How does an antibody grip an acidic loop and the exposed edge of a β-strand? The target, a bacterial DRBM domain-containing protein, offers just such a site. Its carboxylates and backbone groups need hydrogen-bond partners to replace the water that binding removes, while nearby hydrophobic side chains favor nonpolar company.

Target sequence: MNTLSYLQFFEGLAEKMQGSFSTERVSSKLVHPGDDGVQYTYRCWFEDNDISVVGQGQSRKEALHSLYRKLHKFS

Starting antibody Fv, with heavy (HC) and light (LC) variable domains: VH: EVQLVESGAEVKKPGSSVKVSCKASGGTLSSRAISWVRQAPGQGLEWMGGIARSYDTTNYAQKFQGRVTITADRSTSTVYMELSGLRSEDTAVYYCARAIFHRGSVGYDLWGRGTLVTVSS VL: QSVLTQPPSASGTPGQRVTISCSGSSSNIGINFVYWYQQLPGTAPKLLIYRNNERPSGVPDRFSGSKSGTSASLAISGLRSEDEADYYCATGPGDSLSSVFGGGTKLTVL

Backbone model:
């Protein structure tokens, strides 16, 4: 699944379950000697009155995949 | 306004089972997840398990896996917890608690008054 | 042993400020919100603080919560005799409904 397909899936699920879906990118400082970049953690949530599930990863797609796998066990 | 009404106190023999009920009063429980938490005399709170009724999904603490069963009857807005193979250390107050969620975290915003289960020979 | 560590007791006199600590780990407090519960003698627990530092309706603003890293703290200012109770911190992921509770802190008002 690509990023767009994941987003469409979660937005559809949120509408179906009368819940919410949200995404966030969290920056952190460098933790390795010699690194000049900002490290990001990507998070996303699906939430309704019965569950609240978080996916995360080092990319937007990885976070969405993490959420998708966790929600599969509620099907 | 909404209250969680639990079934009455029980006295049980070792090796038997108990089934405690939790029913919404003054509203509906139909779409909210429910957990069971127990407290032995003079001790702290211990999560036992919970049910997400919209997904027919249960989860149990490893300590109780195989002995606890949580079920729901949507038509009566009632959740049940059954604990089998009772021992004296199962003597406790058993609470049902309504889940509330915040960005992937769970808390409990409504609690039953508790059901005392006494296990004695 | 509780996964969340609280002091077993705390005390203060009326009007004082007391704090109750809750120490956890990167796998619980580090990634989840902390909730606090008050249990008055002989009663069920009551939600006191949610989302680390927010109060439900009806909870006085003299109760406050905070979180830093893998630890959380409950502060009670203007201590009153009716604050004498057991206090529990808790945290857990919303996908499992699983909660871990601290061992509890018995607050005595002298």
């Amino acid at each position: 699944m690509n990023t767009l397909s994941y987003l469409q899936f979660f937005e559809g699920l949120a509408e179906k379950m009368q819940g919410s879906f949200s995404t966030e990118r969290v920056s952190s400082k460098l933790v390795h000697p010699g690194d000049d970049g900002v490290q990001y953690t990507y998070r996303c949530w699906f939430e309704d009155n019965d569950i609240s599930v978080v996916g995360q990863g080092q990319s937007r797609k990885e976070a969405l995949h993490s959420l998708y796998r966790k929600l599969h066990k509620f099907s | 306004e909404v209250q969680l009404v639990e079934s009455g106190a029980e006295v049980k023999k070792p090796g038997s089972s108990v089934k405690v009920s939790c029913k919404a009063s003054g509203g509906t429980l139909s779409s909210r997840a429910i957990s069971w938490v127990r407290q032995a005399p003079g001790q702290g709170l211990e999560w036992m398990g919970g049910i997400a009724r919209s997904y027919d999904t249960t989860n149990y603490a490893q300590k109780f896996q195989g002995r606890v069963t949580i079920t729901a009857d949507r038509s009566t807005s009632t959740v049940y917890m059954e604990l089998s193979g009772l021992r004296s250390e199962d003597t406790a107050v058993y609470y049902c608690a309504r889940a509330i969620f915040h960005r992937g975290s769970v808390g409990y915003d409504l609690w039953g008054r508790g059901t005392l289960v006494t296990v004695s020979s | 042993q509780s996964v969340l560590t609280q002091p077993p007791s705390a005390s203060g006199t009326p009007g004082q400020r007391v704090t109750i600590s809750c120490s956890g780990s990167s796998s619980n407090i580090g990634i989840n919100f902390v909730y606090w519960y008050q249990q008055l003698p002989g009663t069920a627990p009551k939600l006191l603080i949610y989302r680390n530092n927010e109060r439900p309706s009806g909870v006085p603003d003299r109760f406050s919560g905070s979180k830093s890293g893998t630890s959380a703290s409950l502060a009670i200012s203007g201590l009153r005799s009716e604050d004498e109770a057991d206090y529990y911190c808790a945290t857990g992921p919303g996908d499992s409904l699983s909660s871990v509770f601290g061992g509890g802190t018995k607050l005595t008002v002298l």

Residues are numbered sequentially along each chain, without an antibody numbering scheme, and those lacking an HC or LC label belong to the target. All structures and binding outcomes here are computed, not measured.

The target's loop runs from Asp48 to Ile51, between strands bearing Trp45 and Glu47 on one side and Ser52 on the other, with helical Met17 and Phe74 nearby. CDR-H1 and CDR-H2 surround Asp50, HC Phe101 lies across Glu47 and Asn49 through Ser52, and the backbones of LC Gly94 and LC Asp95 hydrogen-bond to that of Ser52. Each mutant is compared with the working design, the best one so far.

## HC His102→Lys

After HC His102→Lys, the predicted affinity for the target is lower. This CDR-H3 histidine only grazes Glu47, and a lysine might seem a natural partner for that carboxylate. The mutant cannot be placed reliably on the target, however, so there is no evidence of a salt bridge. Histidine stays.

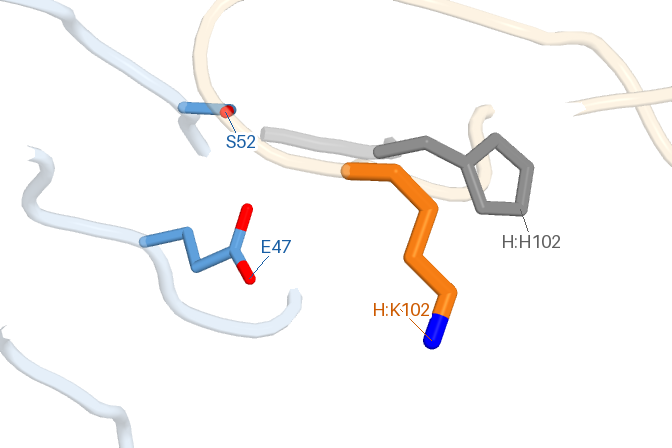
HC His102→Lys near Glu47 and Ser52, with the old side chain in gray, the new one in orange and target residues in blue. The close-ups each come from a single predicted structure, whose polar contacts are dashed; the discussion ignores those that don't recur across predictions.

## HC Ser54→Thr

For the HC Ser54→Thr variant, the interface is predicted to bind better. In CDR-H2, serine rests against Asp50 and hydrogen-bonds to it through both backbone and side chain. Threonine does the same, so the contacts alone do not explain the gain. Its extra methyl group may fill space or steady the hydroxyl. This mutant becomes the working design.

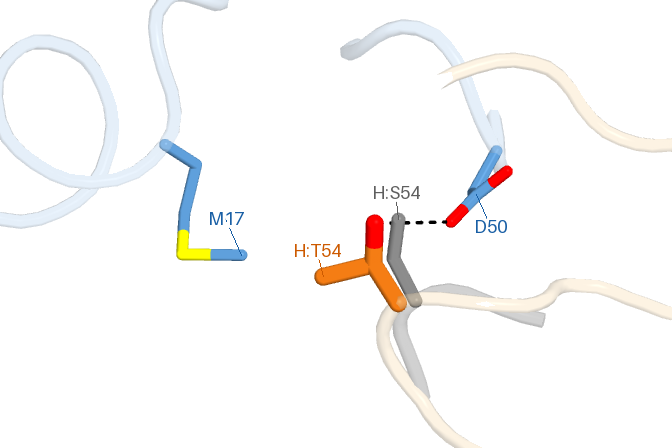
HC Ser54→Thr with the target's Met17 and Asp50.

## HC Tyr55→Val

With HC Tyr55→Val, the prediction is for greatly weakened binding. The CDR-H2 tyrosine touches Met17, Asp48, Asp50, Ile51 and Phe74 and hydrogen-bonds to Asp48, whereas valine reaches only Phe74. Elsewhere, HC Arg32 and HC Gly104 gain hydrogen bonds, but HC Ala33 and HC Phe101 lose contacts with Asn49, and HC Ala52 with Asp50. A large ring with a polar tip seems necessary to span this mixed surface, and tyrosine is kept.

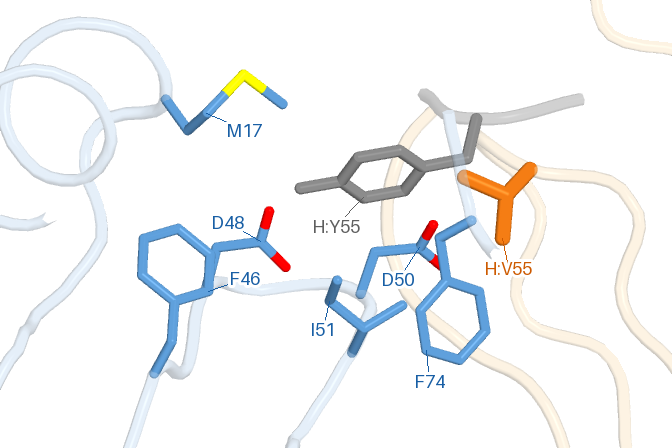
HC Tyr55→Val amid the target's Met17, Phe46, Asp48, Asp50, Ile51 and Phe74.

## LC Leu97→Arg

Carrying LC Leu97→Arg, the antibody is expected to interact more weakly with the target than the working design does. Leucine, in CDR-L3, just brushes Asp50. Arginine hydrogen-bonds to that residue's backbone without forming a salt bridge, and HC Thr57 loses contact with Phe74. The new bond may not repay the cost of accommodating a bulky charged group. Leucine remains.

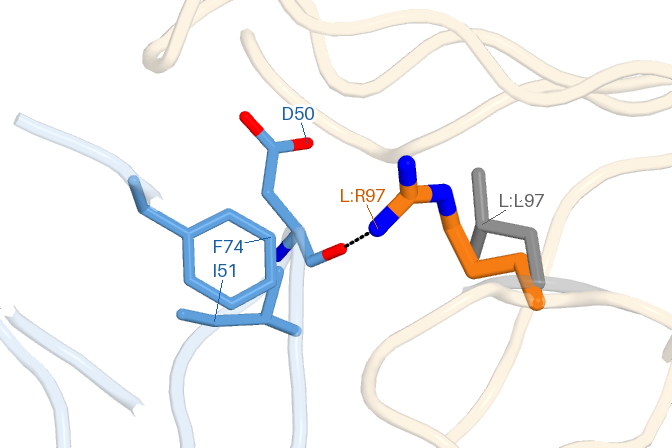
LC Leu97→Arg with the target's Asp50, Ile51 and Phe74.

## HC Arg103→Thr

The HC Arg103→Thr mutant is predicted to bind more tightly than the working design. In CDR-H3, arginine forms a salt bridge with Glu24, leans on Trp45 and hydrogen-bonds to Glu47 through its backbone. Threonine gives up the salt bridge and preserves the rest. Surface ion pairs often contribute little, and a compact side chain may meet Trp45 with less loss of freedom. The substitution is carried forward.

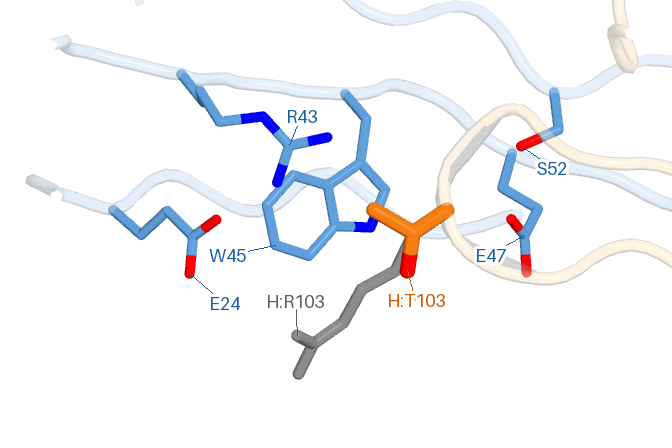
HC Arg103→Thr with the target's Glu24, Arg43, Trp45, Glu47 and Ser52.

## HC Arg32→Ser

After HC Arg32→Ser, the computed affinity is about the same. The CDR-H1 arginine lies against Asn49. Serine instead makes a backbone hydrogen bond to Asp50, while neighboring HC Ala33 loses its own bond to that residue. These changes may roughly cancel. With nothing gained, the working design retains arginine.

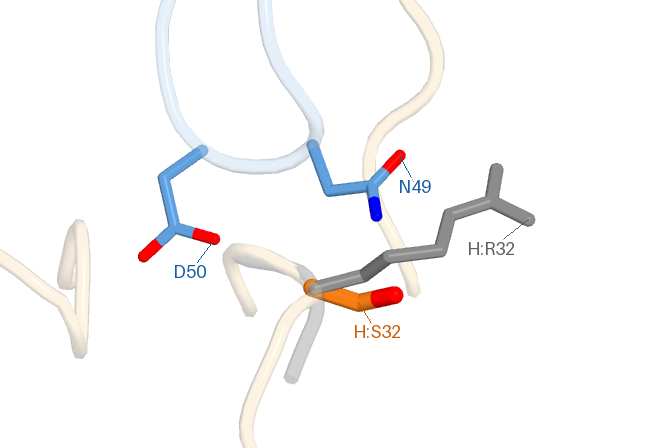
HC Arg32→Ser beside the target's Asn49 and Asp50.

## HC Ala33→Pro

For the HC Ala33→Pro variant, the modelled interface binds far worse. This CDR-H1 alanine nestles against Asp50, and its backbone hydrogen-bonds to both Asp50 and the backbone of Asn49. Proline still touches Asp50 but makes neither bond, probably in part because it has no amide hydrogen to donate. Although HC Tyr55 gains a backbone bond to Asp50, HC Ala52 loses contact with that aspartate, HC Thr54 loses its side-chain bond to it, and LC Gly94 lets go of Ser52. Alanine stays.

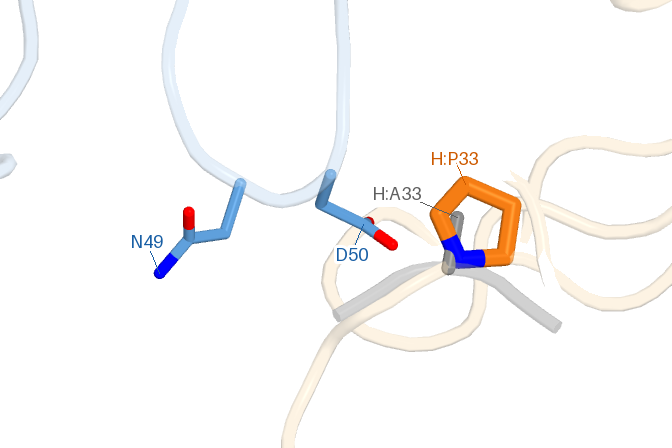
HC Ala33→Pro beside the target's Asn49 and Asp50.

## HC Gly104→Ser

Replacing HC Gly104 with serine (Gly104→Ser) sharply weakens predicted binding. The glycine backbone, in CDR-H3, hydrogen-bonds to Ser52, but the mutant yields no trustworthy binding geometry. Even a small side chain may crowd the strand or disfavor a backbone conformation that glycine adopts easily. The substitution is dropped.

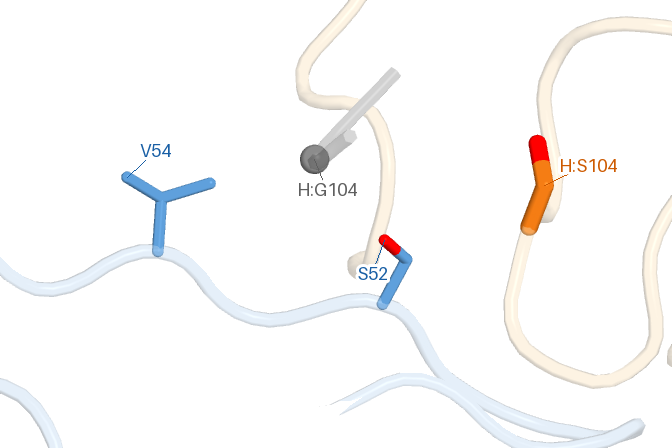
HC Gly104→Ser, laid onto the earlier design's pose, near the target's Ser52 and Val54.

## HC Thr103→Gly

Carrying HC Thr103→Gly, the antibody forms a weaker predicted interaction than the working design. The backbone hydrogen bond to Glu47 survives, but the contact with Trp45 goes with the side chain. Taken with the arginine result, this suggests that the position benefits from a compact group that still reaches the indole ring. Glycine may also loosen the loop. Threonine is retained.

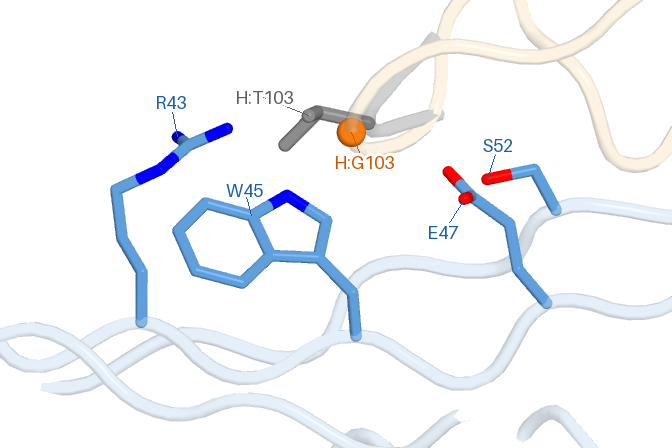
HC Thr103→Gly with the target's Arg43, Trp45, Glu47 and Ser52.

## HC Gly104→Asn

The HC Gly104→Asn mutant is expected to bind much less tightly than the working design. Asparagine could in principle add hydrogen bonds to glycine's backbone link with Ser52, but, as with serine, its placement on the target is too uncertain to interpret. Both results suggest that any side chain is a burden here. Glycine stays.

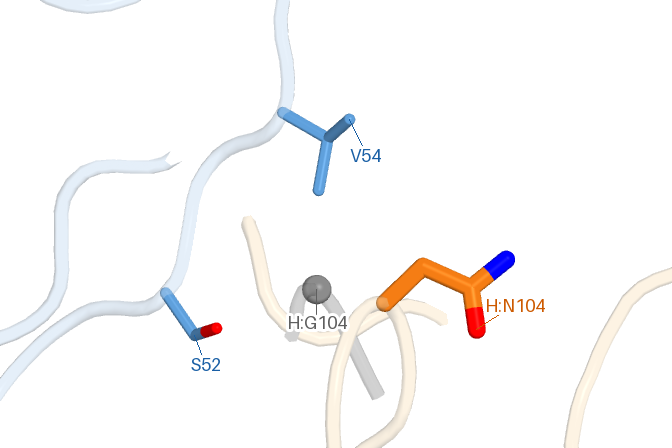
HC Gly104→Asn near the target's Ser52 and Val54.

## HC His102→Arg

After HC His102→Arg, the predicted affinity is much lower. Histidine now lightly touches Glu47 and Ser52, while the arginine mutant has no dependable modelled arrangement. Long cationic side chains have both fared poorly here despite the nearby carboxylate, perhaps because they disturb CDR-H3, though no contacts establish the cause. Histidine is kept.

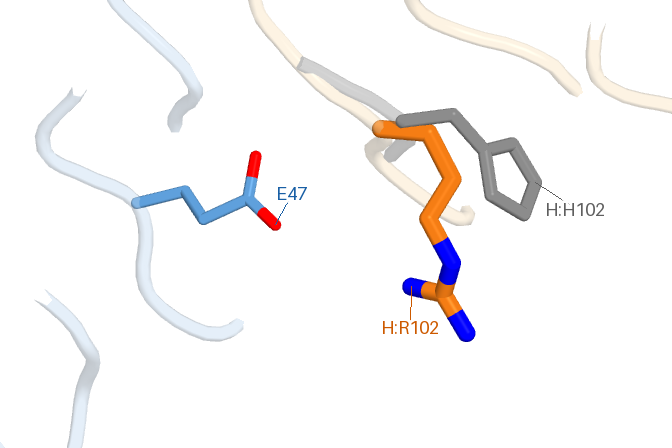
HC His102→Arg near the target's Glu47.

## HC Arg53→Tyr

For the HC Arg53→Tyr variant, the interface is computed to bind worse. Both residues hydrogen-bond to Asp50 through the CDR-H2 backbone, so the contacts leave the decline unexplained. Arginine may offer longer-range attraction to the acidic loop, and it remains in the working design.

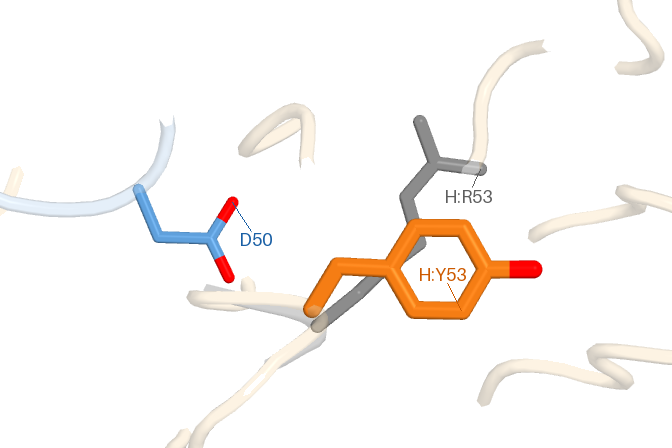
HC Arg53→Tyr with the target's Asp50.

## HC Ala33→Asp

With HC Ala33→Asp, modelled binding is greatly weakened. Alanine fits against Asp50 while its backbone engages Asn49 and Asp50, but no convincing complex emerges with aspartate. A carboxylate so close to Asp50 would probably be both crowded and repelled. Together with proline, this argues for a small, neutral residue with a free backbone NH. Alanine is retained.

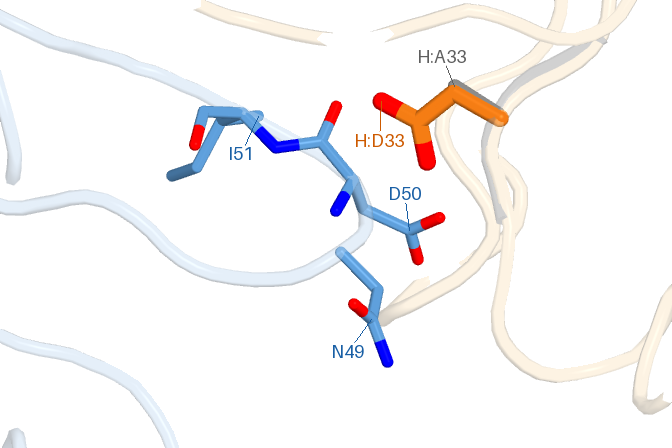
HC Ala33→Asp, laid onto the earlier design's pose, near the target's Asn49, Asp50 and Ile51.

## LC Ile31→Gly

Carrying LC Ile31→Gly, the antibody is predicted to interact far more weakly than the working design. Neither residue at this CDR-L1 position touches the target consistently, so direct contacts offer no explanation. Isoleucine may support the shape of the binding loops, and it stays.

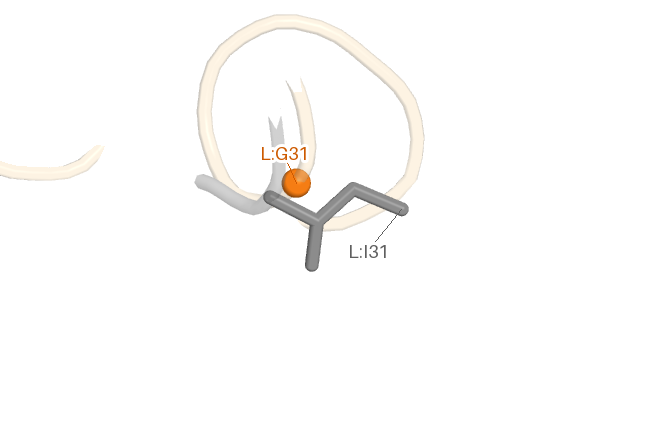
LC Ile31→Gly, with no target residue close enough to be drawn.

## LC Pro93→Ser

The LC Pro93→Ser mutant is expected to bind more tightly than the working design. Neither residue makes lasting contact with the target, and LC Asp95 even loses its contact with Phe74, so the contacts do not account for the gain. Removing proline's constraint may let neighboring LC Gly94 and LC Asp95 settle more comfortably against Ser52. The substitution is adopted.

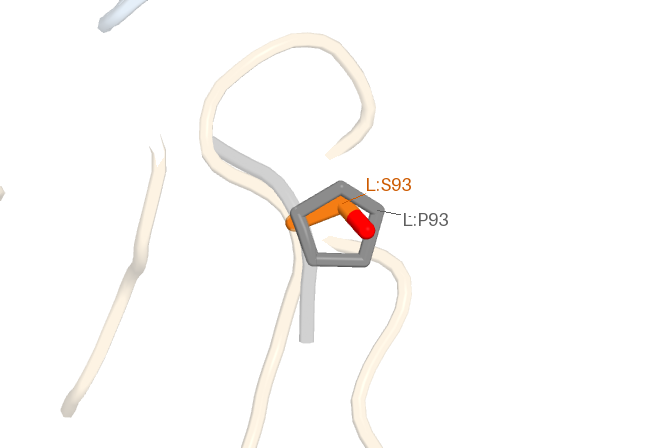
LC Pro93→Ser, with no target residue near enough to appear.

## What the target wants

The best design combines HC Ser54→Thr, HC Arg103→Thr and LC Pro93→Ser. It is predicted to bind far better than the starting antibody, and its interface is modelled with confidence.

Final sequence: VH: EVQLVESGAEVKKPGSSVKVSCKASGGTLSSRAISWVRQAPGQGLEWMGGIARTYDTTNYAQKFQGRVTITADRSTSTVYMELSGLRSEDTAVYYCARAIFHTGSVGYDLWGRGTLVTVSS VL: QSVLTQPPSASGTPGQRVTISCSGSSSNIGINFVYWYQQLPGTAPKLLIYRNNERPSGVPDRFSGSKSGTSASLAISGLRSEDEADYYCATGSGDSLSSVFGGGTKLTVL

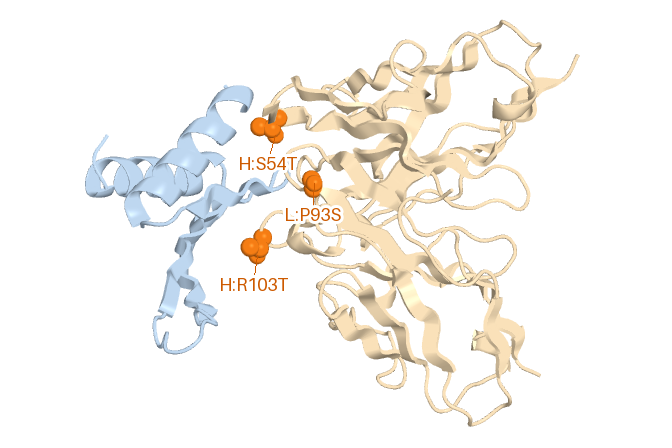
The whole final complex, with the target in pale blue, the antibody in pale orange and side chains that differ from the start as orange spheres.

The predictions favor cradling Asp50 with backbone hydrogen bonds from HC Ala33, HC Arg53 and HC Thr54, joined by the threonine hydroxyl. HC position 33 does best small and neutral, and HC position 53 prefers arginine to tyrosine. HC Tyr55 supplies the large ring that spans Met17, Ile51 and Phe74 while bonding to Asp48. HC Phe101 also covers the loop, though it is never varied.

Along the strands, the models favor compact threonine at HC 103 against Trp45, glycine at HC 104, and backbone pairing of LC Gly94 and LC Asp95 with Ser52. Positions without steady contacts matter too, with serine preferred at LC 93 and isoleucine at LC 31.

The predictions argue against proline or aspartate at HC 33, shrinking HC Tyr55 or LC Ile31, stripping the side chain from HC 103, and adding one at HC 104. They also discourage new positive charge at HC 102 or LC 97: acidic as this site is, it appears to reward close fit and backbone hydrogen bonding more than added charge.